The starting design is an antibody Fv modelled against the BRCT domain of the Pescadillo homolog from Leishmania major.

Target: KVRELFRGLTFFISREVPAKHFALVINACGGRVATDYVPSNITHVVVDRPALPPGMKKHDQLEYVQPQYIFDCLNARLVLPVTGYRI

Starting design: VH: EVQLVESGGGLVQPGGSLRLSCAASGFTFSYYYMNWVRQAPGKGLEWVGEINIKQKDDTTHYAESVKGRFTISRDDSKNSLYLQMNSLKTEDTAVYYCARDTPGVTTEPSPDLFDGPWGQGTTVTVSS VL: DIVMTQTPLSLSVTPGQPASISCKSSQSLLLFGYFNLLNWVLQKPGQSPQRLIYEASRRVSGVPDRFSGSGSGTDFTLKISRVEAEDVGVYYCMQSLGNSTFGQGTKLEIK

Numbering runs sequentially along each chain. VH E50 and D101 form salt bridges with target K20, while CDR-H3 pairs its backbone with target V33. VL F32, Y34 and F35 cover a hydrophobic patch around target V25 and L74, and VL E55 pairs with target R3. All structures and outcomes here are computed predictions, plausible but untested.

## Design 1: VH T106V/S110N

In CDR-H3, T106 hydrogen-bonds to target N27 and V33, while S110 grazes N27. The binder bearing T106V/S110N is predicted to engage the target more tightly than the start does, and becomes the template, the best design so far.

V106 keeps the backbone pairing and packs against target N27, R32 and V33, while N110 adds a backbone hydrogen bond to N27. Either the extra nonpolar packing or the new bond could be responsible.

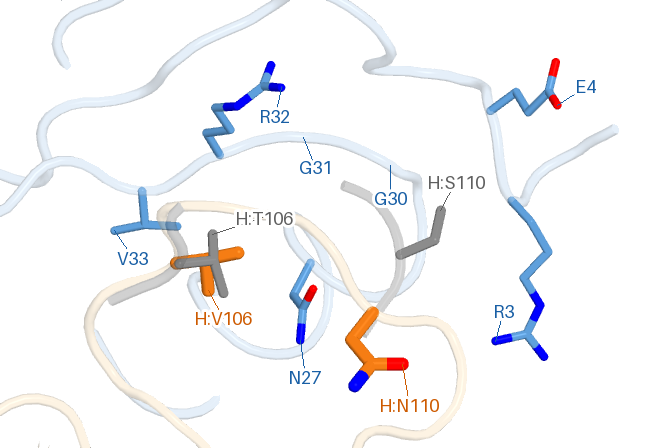
VH T106V/S110N near target N27, R32 and V33, with old side chains gray, new ones orange and target residues blue. Here and below, any dashes link polar atoms that lie close in one sampled model; a bond that most other predictions lack is treated as absent in the text.

## Design 2: VL G33M/F35W

In CDR-L1, G33 brushes target N75, and F35 sits against target V25, A28, C29 and L74. So here's the deal with this variant: it is predicted to bind worse, and the template stays.

W35 also reaches target V2, but M33 finds no steady partner and VL L37 loses target L24. The added bulk may shift the loop.

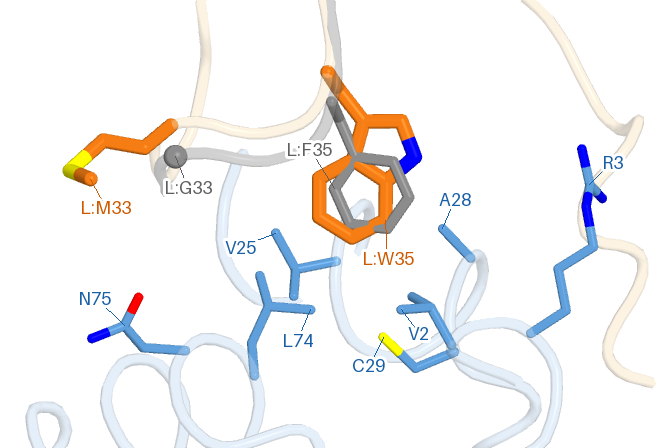
VL G33M/F35W near target V2, V25, L74 and N75.

## Design 3: VH Y33S/D101L

Y33 in CDR-H1 lies against target K20, and D101 in CDR-H3 pairs with its charge. Introduced into the template, Y33S/D101L produces a large loss in predicted binding and is dropped.

No reliable pose emerges. Stripping both an aromatic wall and a countercharge from the lysine is the likely cause, though their shares can't be separated.

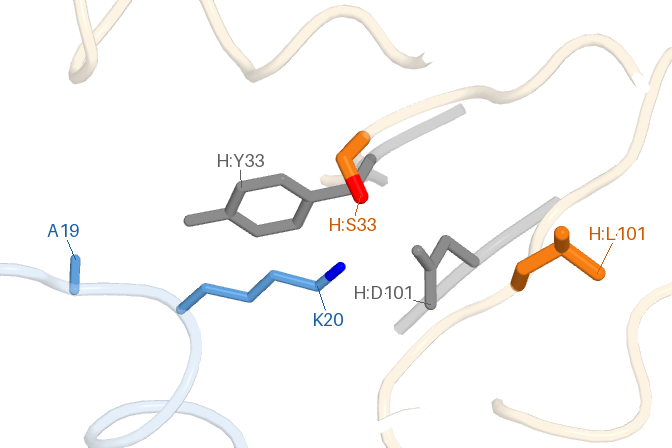
VH Y33S/D101L laid onto the template's pose, beside target A19 and K20.

## Design 4: VL L31V/L37F

In CDR-L1, L31 touches target H21 and V25, and L37 touches target L24. This binder is expected to hold the target far less tightly than the template, so both leucines stay.

F37 contacts target H21 and L24, but V31 has no lasting contact. Valine is probably too short, and the larger ring may fit this helix poorly.

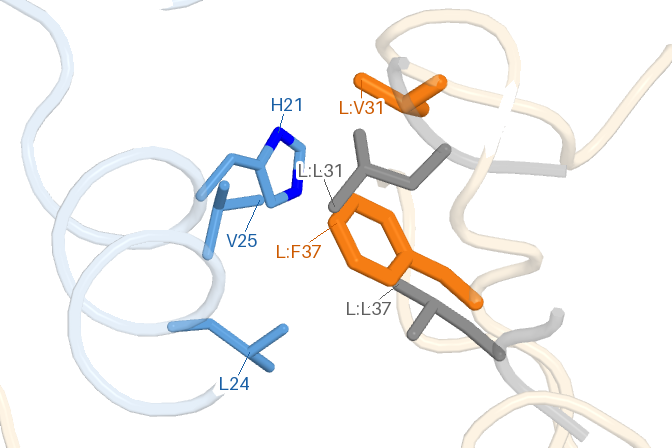
VL L31V/L37F with target H21, L24 and V25.

## Design 5: VH L113F

L113 in CDR-H3 rests on target L24 and N27. The verdict on L113F is better predicted binding, making it the new template.

F113 only skims target N27, while VH K56 picks up target A19. These contacts don't really explain the gain.

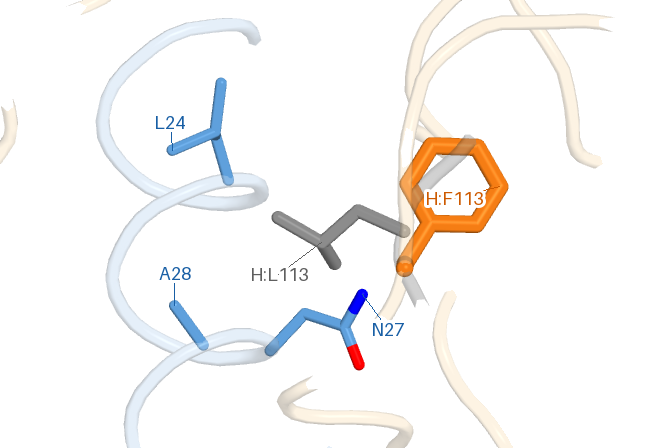
VH L113F near target L24, N27 and A28.

## Design 6: VL G98E

G98 in CDR-L3 has no steady contact with the target. Placed in the template, G98E produces essentially no change in computed binding and isn't kept.

The glutamate finds no partner either, so its charge presumably lies outside the interface.

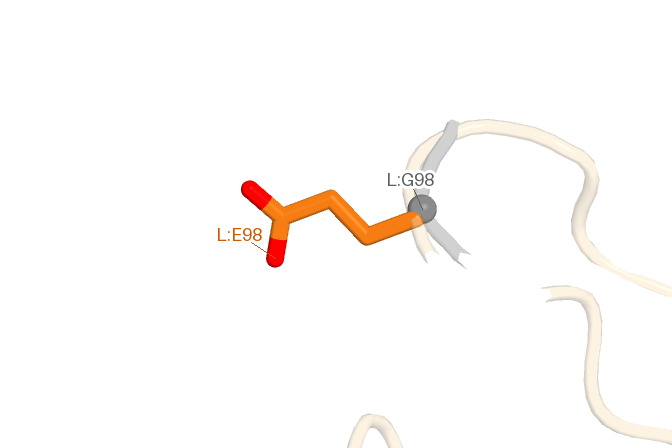
VL G98E, with no target residue close enough to draw.

## Design 7: VH P111D/F114Y

In CDR-H3, P111 touches target R3 and A28 and makes a backbone hydrogen bond to R3; F114 now has no steady contact. The mutant is predicted to engage about as tightly as the template, which stands.

D111 gives up the proline's contacts and Y114 grazes target L24. A new salt bridge from VH E108 to target R32 may compensate.

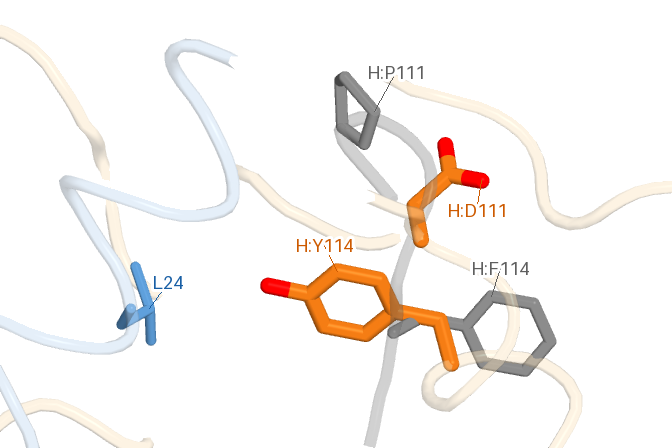
VH P111D/F114Y near target L24, with the template laid onto the new pose.

## Design 8: VH P111D/VL L97Y

VH P111 sits against target R3 and A28, while L97 in CDR-L3 holds target H21 through packing and a backbone hydrogen bond. Here's how this one comes out: modelled binding is about the same, and the template is unchanged.

Y97 preserves both interactions. With D111, the proline's contacts again give way to the bridge between VH E108 and target R32, possibly an even trade.

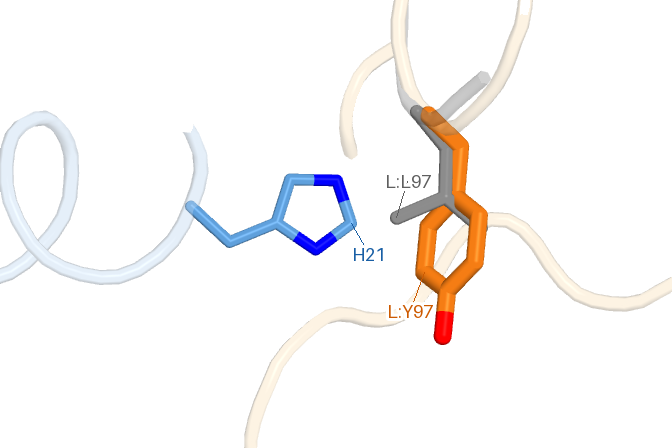
VL L97Y beside target H21.

## Design 9: VH P103L/P111M

In CDR-H3, P103 lightly touches target A23 and N27, and P111 meets target R3 and A28. Together these mutations produce a large predicted loss and are discarded.

L103 remains a glancing contact. M111 trades the proline's partners for a backbone hydrogen bond to target N27, VH N110 bonds to that residue's backbone, and VH P109 loses target G31. Removing two prolines may cost the loop its shape.

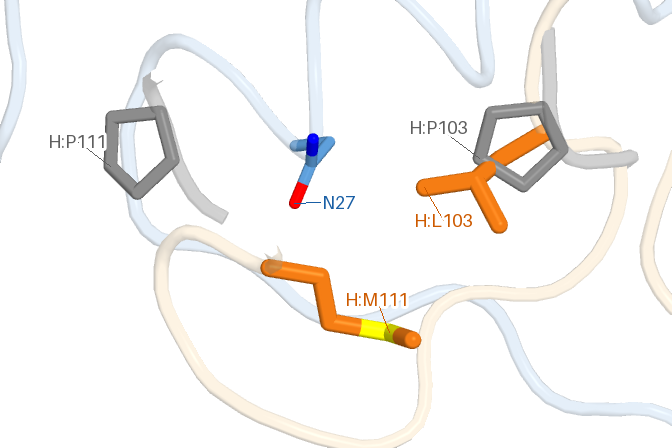
VH P103L/P111M near target N27, with the template laid onto the new pose.

## Design 10: VH P111K/VL F35I

Both original residues touch target R3 and A28, and F35 also covers target V25, C29 and L74. The binder bearing this pair is predicted to engage far less tightly, so neither is kept.

I35 retains only V25, and K111 just brushes target N27. VH N110 gains a backbone pairing with N27, but VL E55 loses its bridge to target R3. Isoleucine probably underfills the patch, and lysine may be unwelcome near the arginine.

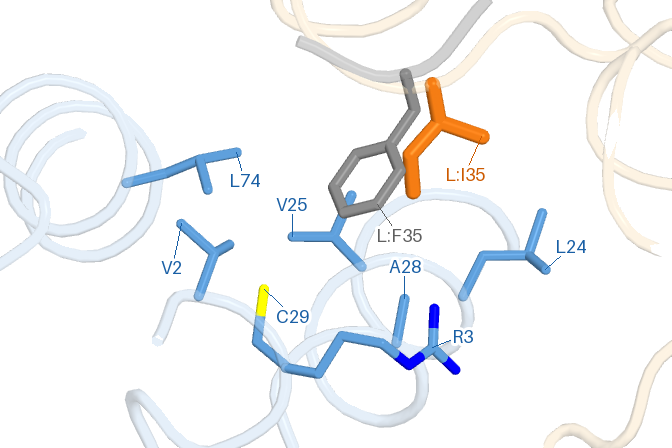
VL F35I with target R3, V25, A28, C29 and L74.

## Design 11: VH D101W/V106T

D101 forms a salt bridge with target K20, and V106 lies along target N27, R32 and V33. The story here is much worse predicted binding, and the template stays.

The complex can't be placed with confidence. Since threonine at 106 was compatible with the starting pose, suspicion falls on the bulky, uncharged W101.

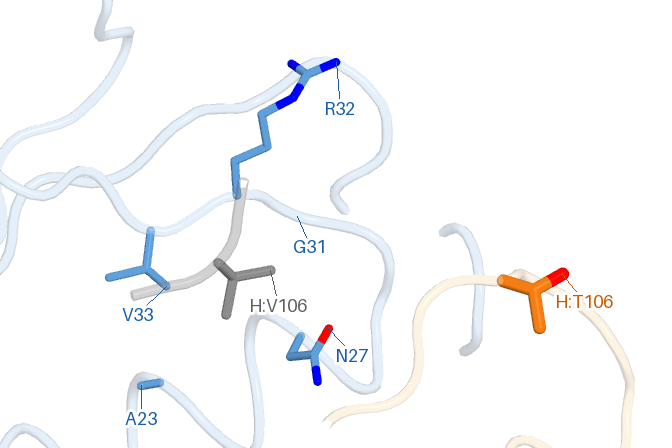
VH V106T laid onto the template's pose, near target N27, R32 and V33.

## Design 12: VH E50F/G104I

E50 in CDR-H2 is the other acid on target K20, and G104 in CDR-H3 skims target A23 and V33. In the template, E50F/G104I produces a steep fall in computed binding and is set aside.

F50 makes no stable contact, while I104 presses against target A19 and K20. The missing salt bridge is a likely cause, though crowding at the former glycine could contribute.

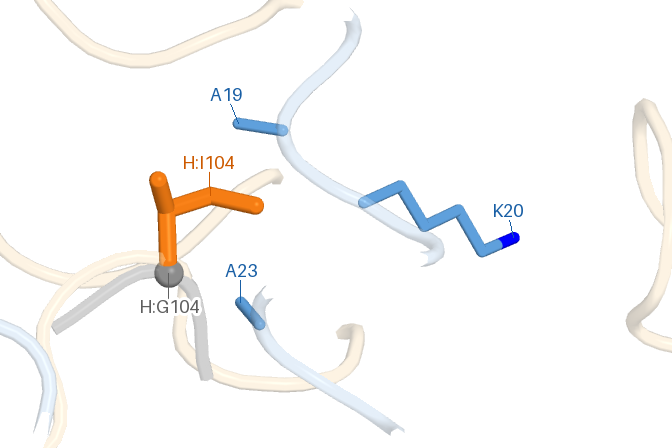
VH G104I with target A19, K20 and A23.

## Design 13: VH P103Y

P103 makes only slight contact with target A23 and N27. With tyrosine there, the binder is expected to engage far less tightly, so proline stays.

Y103 reaches target K20 and L24, VH V105 gains target V33, and VH E108 bridges to target R32. However, VH V106 loses its packing on target N27, R32 and V33, suggesting that the ring displaces a well-seated loop.

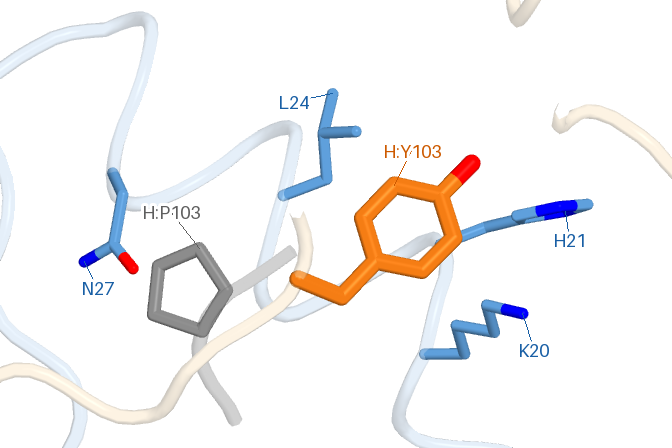
VH P103Y near target K20, H21, L24 and N27.

## Design 14: VL L97Y/S100Y

In CDR-L3, L97 holds target H21, while S100 has no regular target partner. So here's the deal with L97Y/S100Y: it is predicted to bind better and becomes the template.

Y97 keeps the packing and backbone bond to H21, Y100 makes no steady contact, and VH T107 loses a backbone bond to target R32. The contacts leave the gain unexplained, and neither mutation was tested alone.

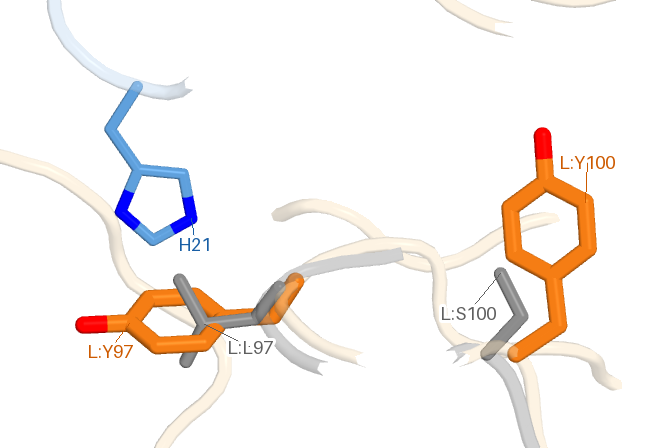
VL L97Y/S100Y with target H21.

## Design 15: VH P109V/VL Y97R

P109 in CDR-H3 lies across target G30, G31 and R32, and Y97 holds target H21. Introduced into the template, the pair produces a large predicted loss and is dropped.

V109 keeps only G30, and R97 hardly reaches H21. VH T107 regains its bond to target R32, but VH P111 leaves target R3. Both loops seem to sit less snugly, so either mutation could be responsible.

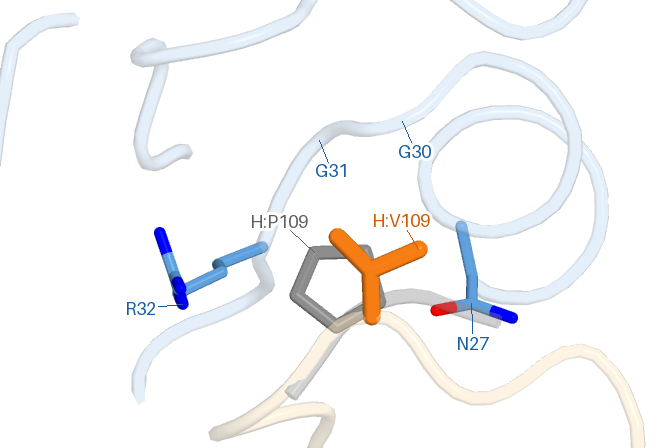
VH P109V near target N27, G30, G31 and R32.

## The final design and what the target favors

Design 14 is the overall best, carrying VH T106V/S110N/L113F and VL L97Y/S100Y, with far better predicted binding than the start.

Final design: VH: EVQLVESGGGLVQPGGSLRLSCAASGFTFSYYYMNWVRQAPGKGLEWVGEINIKQKDDTTHYAESVKGRFTISRDDSKNSLYLQMNSLKTEDTAVYYCARDTPGVVTEPNPDFFDGPWGQGTTVTVSS VL: DIVMTQTPLSLSVTPGQPASISCKSSQSLLLFGYFNLLNWVLQKPGQSPQRLIYEASRRVSGVPDRFSGSGSGTDFTLKISRVEAEDVGVYYCMQSYGNYTFGQGTKLEIK

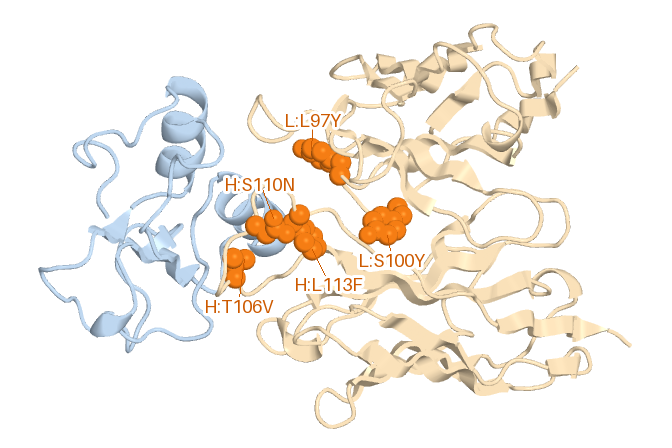
The final complex, with the target pale blue, the binder pale orange and side chains that differ from the start as orange spheres.

The predictions favor acids at VH 50 and 101, with an aromatic at VH 33, around target K20. On the hydrophobic helical face, they favor keeping VL L31 and L37 and the aromatics VL F32, Y34 and F35, with VL E55 paired to target R3. Leucine or tyrosine at VL 97 suits target H21.

In CDR-H3, they favor V106 with N110 along target N27 to V33, prolines at 103 and 109, and phenylalanine at 113. VH 111 tolerates aspartate as well as proline.

They argue against hydrophobic replacements for the acids on target K20, bulk at VH 103, and resizing the CDR-L1 contacts, although most of that evidence comes from paired mutations.